A minibinder against a Bacillaceae PRC-barrel domain protein

The starting design was a 77-residue helical minibinder that laid its first helix against a largely hydrophobic patch on the target, a PRC-barrel domain-containing protein from Bacillaceae.

Starting design: SIMARFFAGLFFAQSGKTPKEVVAEALKEAGGDKEKALASFLKDFRESLERNVDASDDDIEDALDFGSDYFKMVANQ

Target, possibly one domain of the full protein: MKFSDAQQKEVIEATSGQLLGYIVDAEIDKDTGFITSFIVEAQGSYPAFFNKKSETKKIAVQNIAIIGKDVIIVSKNTL

Co-folded model of the target and the binder:
Amino acid sequence: MKFSDAQQKEVIEATSGQLLGYIVDAEIDKDTGFITSFIVEAQGSYPAFFNKKSETKKIAVQNIAIIGKDVIIVSKNTL
Amino acid sequence: SIMARFFAGLFFAQSGKTPKEVVAEALKEAGGDKEKALASFLKDFRESLERNVDASDDDIEDALDFGSDYFKMVANQ
């Protein structure tokens, strides 16, 4: 699995079923070299108007519950 | 690889401990036997990937190789 394959997966919040978006970037801990967070960009939300950009959210890897073939399930209660 | 860094990050984050604490606990549980501690660590890491990630055997092996190198680096400090 390449990182670009992970970027193709839908990021879904488990409790609400909300589509959070897709992975666009990752943060690495400089001391360990491990990925600690993903940056997830939502598709444009209504009402997005003139010069509005897609919103991004930072998802800590500890909140990832499942990495499936087509979806990544995250839960804010996995802290 | 990038994905190995992700899978390692996921595994350690689920423990609620720092990576160094995880290695130290594995060594303590093995009575200081580095080879036994490494084997136990890799077993736990593999099981976590098989449970939580739709990963191929090649992806798992790559992640375990990365995790092994990291474990050895920390255990030899």

On that helix, binder F6 sat among target I35, F38, V61, I64 and I67, while binder I2 and M3 met the target's N-terminus. Binder A8, F12, P19, F66 and Y70 gathered around target F34, and binder N52 and D54 made main-chain hydrogen bonds with the target strand at I67. All structures and binding changes here came from computation, with nothing measured at the bench.

Round 1. With D to E at position 59, predicted binding came out weaker than for the starting design, which remained the working design. The aspartate, on helix 4, had rested against target M1 and hydrogen-bonded to its backbone. Glutamate keeps the charge but reaches one carbon farther, which may have spoiled that geometry, though the variant could not be placed reliably enough to tell.

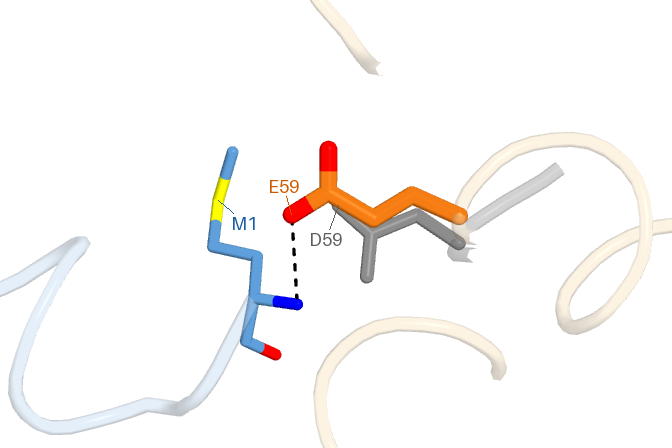
D to E at position 59 beside target M1, with the old side chain in gray, the new one in orange and the target in blue. Each close-up shows one of several predicted models, with close polar atoms joined by dashes; the text counts only contacts that most of the models share.

Round 2. The variant with F to Q at position 6 and G to E at position 9 showed a large loss in predicted affinity and was dropped. F6 had filled the hydrophobic patch, and G9 had just grazed target F34, I35 and V61. No dependable pose emerged. An amide and a carboxylate are both costly to bury against nonpolar side chains, so either swap could have done the damage.

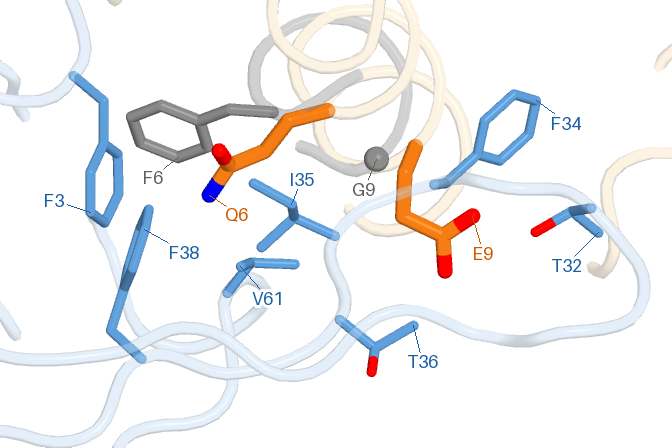
F to Q at position 6 and G to E at position 9, overlaid on the earlier pose near target F34, I35, F38 and V61.

Round 3. Under R to Q at position 5 and D to T at position 54, modelled binding was far worse, and neither swap was kept. R5 had hydrogen-bonded to the backbone at target G33 and I35, while D54, in a loop, had bonded to target I67 and leaned on G68 and K69. The main-chain bonds could in principle survive a new side chain, but β-branched threonine might have reshaped the loop. With the variant's placement uncertain, the cause stayed open.

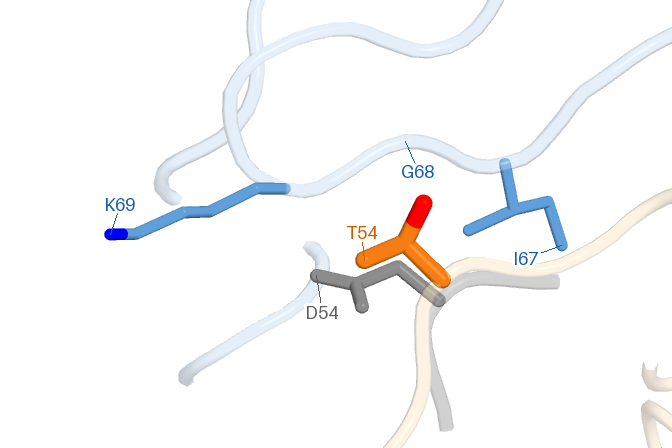
D to T at position 54, with target I67, G68 and K69.

Round 4. Given F to K at position 12, the binder was predicted to underperform the working design by a wide margin, so the phenylalanine stayed. Its ring had lain against target F34, whereas the lysine variant found no convincing way to sit. I took this to mean that a flexible, charged side chain was a poor partner for that aromatic surface.

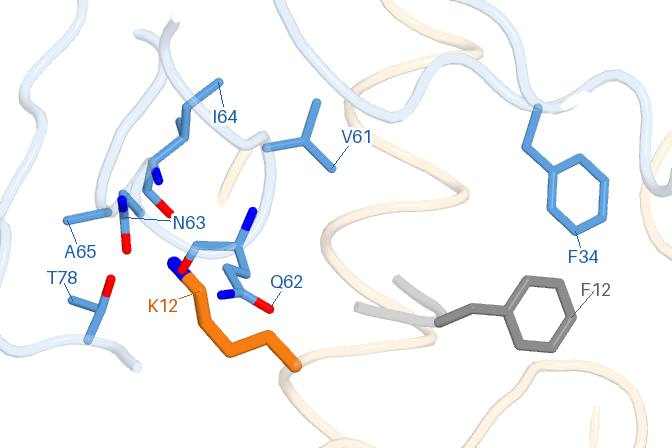
F to K at position 12, overlaid on the earlier pose near target F34, V61, Q62 and I64.

Round 5. Computed affinity after L to Y at position 10 stood far above that of the working design, and the variant took its place. Leucine had touched target I64; tyrosine kept that contact and added a hydrogen bond to the backbone of target A65. Elsewhere, binder F7 reached target M1, and binder P19 and Y70 reached target T32. Tyrosine probably suited the site because its ring could cover hydrophobic surface while its hydroxyl met an exposed backbone group on the strand.

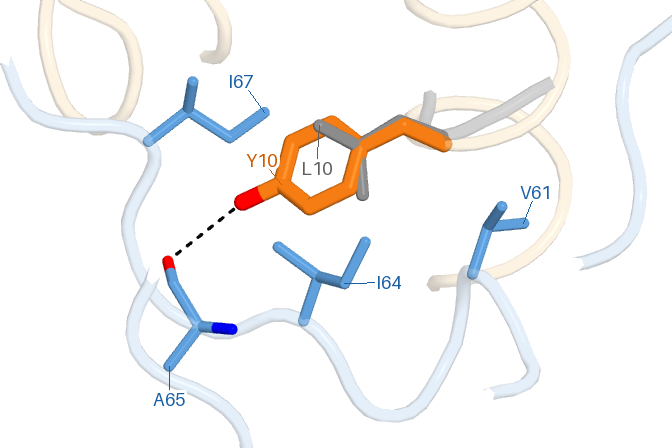
L to Y at position 10, with target V61, I64, A65 and I67.

Round 6. Setting M to E at position 3 and A to L at position 8 against the working design gave the predicted advantage to the variant, and both swaps were carried forward. Methionine had touched target M1, K2, F3 and A6; glutamate kept only M1 and K2. Leucine met target F34, as alanine had. Binder R5 traded its bonds to target G33 and I35 for one to the T32 backbone and gained contact with F34, binder F6 reached target M1, and binder I2 left target F3. A negative charge near target K2 and fuller coverage of F34 were both plausible benefits, but their shares could not be separated.

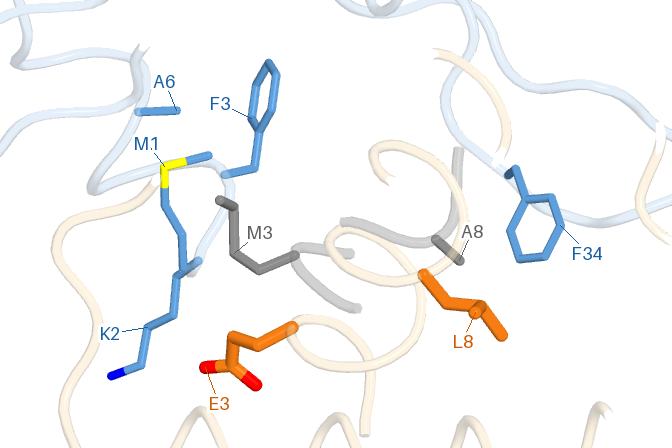
M to E at position 3 and A to L at position 8, with target M1, K2, F3, A6 and F34.

Round 7. With G to Y at position 9 and Y to L at position 10, predicted binding came out far weaker, and the pair was discarded. By then Y10 lay against target V61, I64 and I67 and hydrogen-bonded to the backbone of I64 and A65, bonds a leucine side chain cannot make. G9 had only brushed target F34. The variant had no trustworthy pose, although the starting design had docked with leucine at position 10, so the bulky ring at position 9 may have added to the harm.

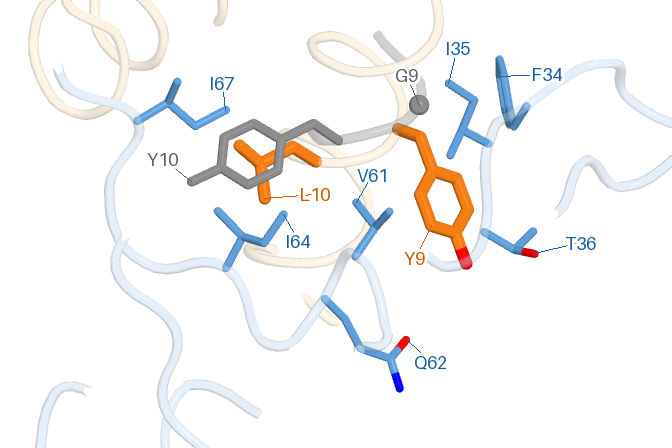
G to Y at position 9 and Y to L at position 10, with target F34, I35, V61, I64 and I67.

Round 8. The variant with I to N at position 2 and S to L at position 15 showed a gain in computed affinity and became the working design. Neither position held a lasting contact with the target, before or after, so the contacts did not explain the result. An indirect effect on helix 1 was conceivable, since asparagine can cap the start of a helix and leucine favors helical structure more than serine does.

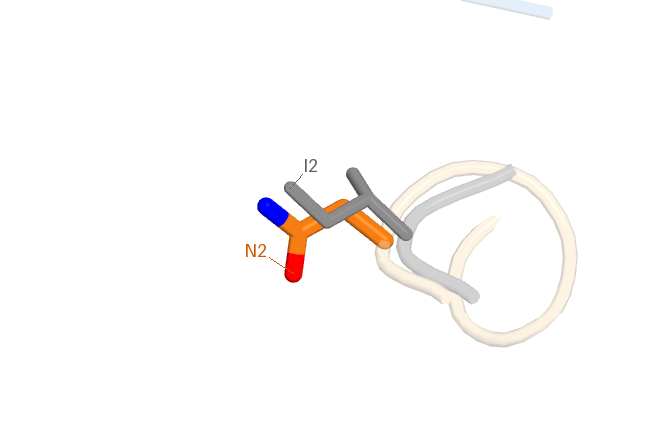
I to N at position 2, with no target residue near enough to be drawn.

Round 9. Under F to G at position 7 and F to S at position 12, expected binding was far worse, and both phenylalanines stayed. F7 had covered target M1, and F12 target F34; without them the binder could not be positioned with any certainty. The swaps removed hydrophobic surface at both places, and glycine may also have loosened the helix.

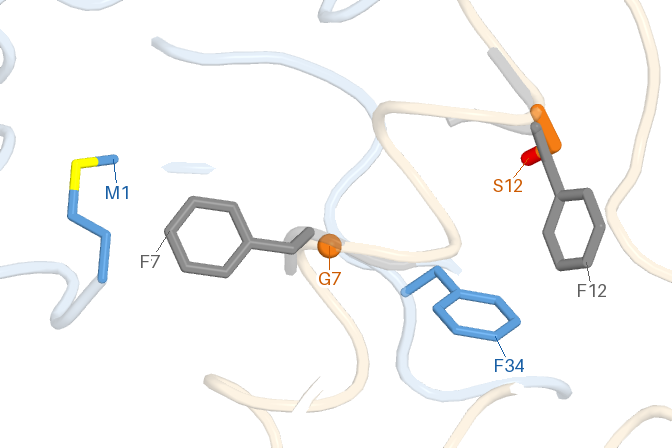
F to G at position 7 and F to S at position 12, with target M1 and F34.

Round 10. Given E to D at position 3 and A to R at position 13, the binder was predicted to fall far short of the working design, which was retained. Aspartate hydrogen-bonded to the backbone of target M1 and K2 but brought its charge close to target D5. Arginine bonded to target Q62 and touched T36, giving up alanine's contact with target V61. Meanwhile binder Y10 lost its bond to target A65, and binder D54 let go of target K69. Repulsion and these losses apparently outweighed the new hydrogen bonds, though neither swap could be singled out.

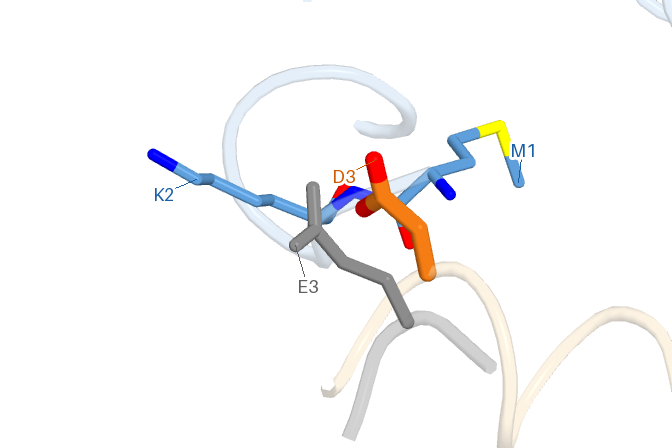
E to D at position 3, with target M1 and K2.

Round 11. Predicted affinity after F to L at position 12 stood about level with that of the working design, which kept its phenylalanine. Leucine rested on target F34 as the ring had, and the loss of binder D54's bond to the target K69 backbone carried no evident net cost. Alongside the lysine in round 4, this suggested that position 12 needed a hydrophobic side chain, though not necessarily an aromatic one.

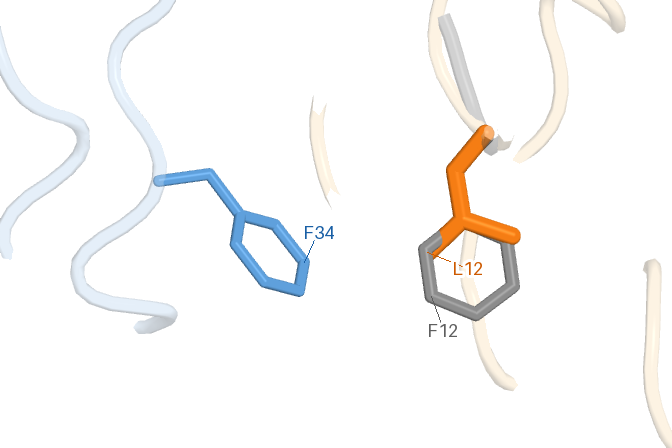
F to L at position 12, with target F34.

Round 12. Comparing G to I at position 9 plus F to L at position 12 with the working design gave a large predicted advantage to the working design. Glycine had scarcely met target F34, and the variant yielded no reliable pose. Because leucine alone had been tolerated, isoleucine was the likely culprit. I suspect the helix passed so close to the target here that a large side chain had nowhere to go, which would also fit the glutamate and tyrosine tried earlier.

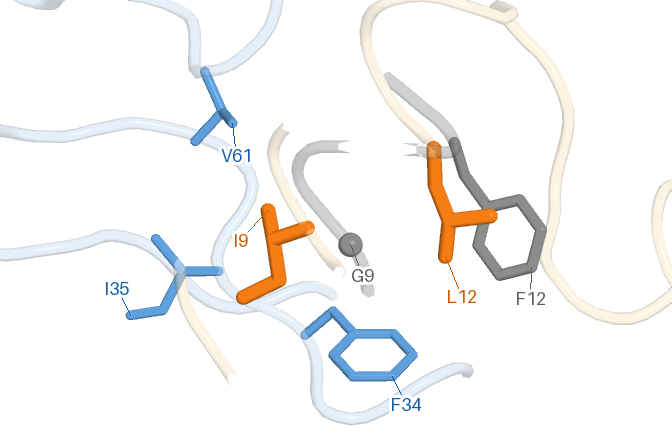
G to I at position 9 and F to L at position 12, with target F34, I35 and V61.

Round 13. With R to N at position 5 and F to V at position 6, modelled binding came out far weaker, and the swaps were dropped. Asparagine still touched target F34 and bonded to the backbone of G33 in place of T32. Valine reached only target M1, leaving I35, F38, V61 and I67 without the ring that had covered them. That vacancy looked the likelier cause, although the swaps were not tested apart.

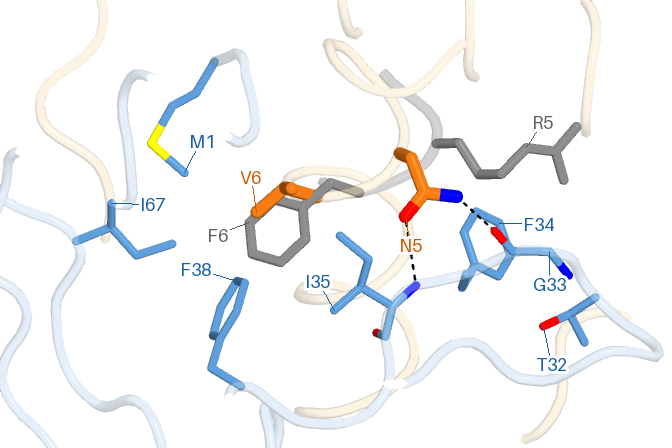
R to N at position 5 and F to V at position 6, with target M1, T32, G33, F34, I35, F38 and I67.

Round 14. The variant with A to L at position 13 showed a loss in predicted affinity, so alanine stayed. Leucine touched the same target residues, V61 and Q62, but binder Y10 lost its hydrogen bond to target A65. The same bond had gone in the variant with arginine here, suggesting that bulk at position 13 disturbed the tyrosine one helical turn away.

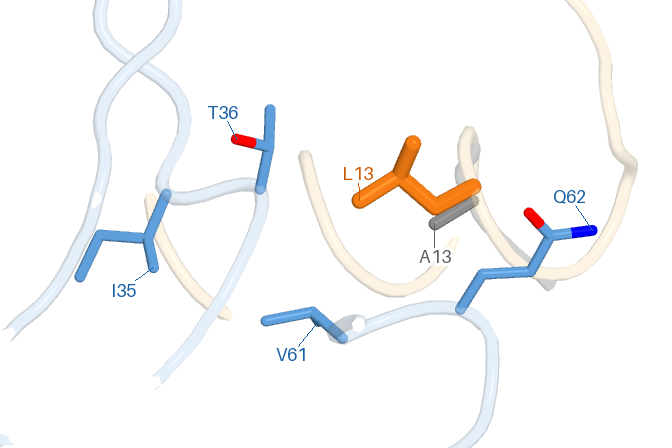
A to L at position 13, with target I35, T36, V61 and Q62.

Round 15. Under E to W at position 3 and L to F at position 8, computed binding was far worse, and the pair was set aside. E3 had lain along target M1 and K2, and L8 against target F34, but the variant's position was too uncertain to assign new contacts. Either ring might have crowded the interface, and tryptophan also removed the negative charge near target K2.

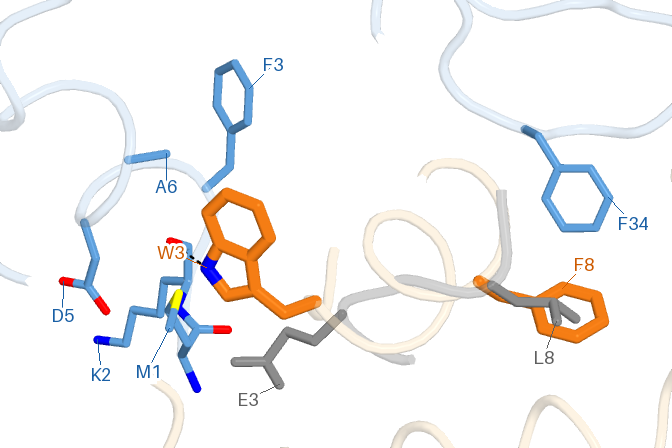
E to W at position 3 and L to F at position 8, with target M1, K2, F3 and F34.

Round 16. Given P to K at position 19, the binder was predicted to underperform the working design, and proline was kept. On helix 2, proline had only skimmed target F34, and lysine made similarly faint contact with target T32. Such marginal contacts explained little; proline's rigidity may have helped set the start of that helix.

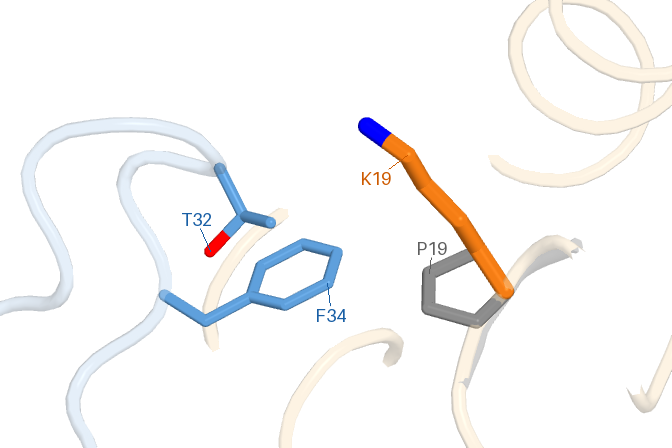
P to K at position 19, with target T32 and F34.

Round 17. Expected affinity after R to Y at position 5 and F to I at position 6 stood far below that of the working design, and neither swap was adopted. Tyrosine stayed against target G33 and F34 but lacked arginine's bond to the T32 backbone. Isoleucine touched target M1 and F3 and, like valine before it, missed the patch around target F38. New contacts from binder P19 to target T32 and F34 did not compensate. Hydrophobicity alone seemed insufficient at position 6, though position 5 had again changed with it.

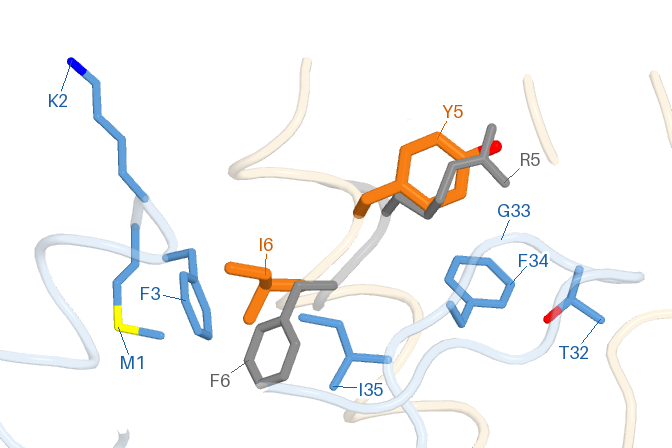
R to Y at position 5 and F to I at position 6, with target M1, F3, T32, G33, F34 and I35.

The best design overall was the one from round 8, predicted to bind far better than the start. It carried I to N at position 2, M to E at position 3, A to L at position 8, L to Y at position 10 and S to L at position 15.

Final design: SNEARFFLGYFFAQLGKTPKEVVAEALKEAGGDKEKALASFLKDFRESLERNVDASDDDIEDALDFGSDYFKMVANQ

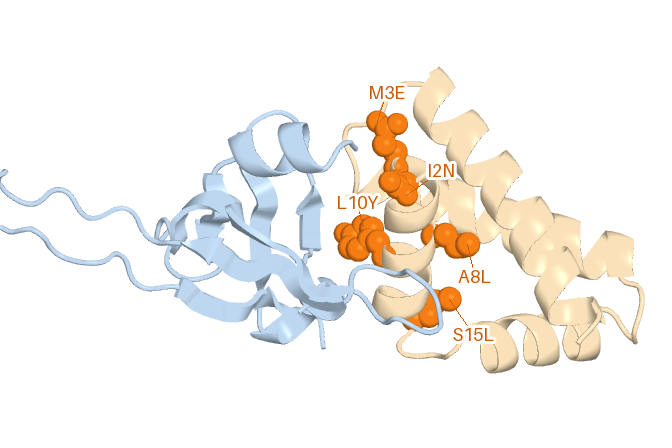
The whole final complex, with the target in pale blue, the binder in pale orange and the side chains that differ from the start as orange spheres.

For this target, the predictions favored a binder whose first helix set phenylalanine at position 6 among target I35, F38, V61 and I67, and tyrosine at position 10 within hydrogen-bonding reach of the target backbone at I64 and A65. They favored hydrophobic cover for target F34, supplied by binder L8, Y70 and either phenylalanine or leucine at position 12. The best design also kept binder E3 and F7 at the target's N-terminus, binder R5 on the loop at target T32, and binder N52 to D54 along the target strand, though their individual worth was never isolated. Small residues fared best at positions 9 and 13, glycine and alanine respectively. The predictions argued against adding bulk at those two sites, putting a polar residue at position 12, or giving up the ring at position 6.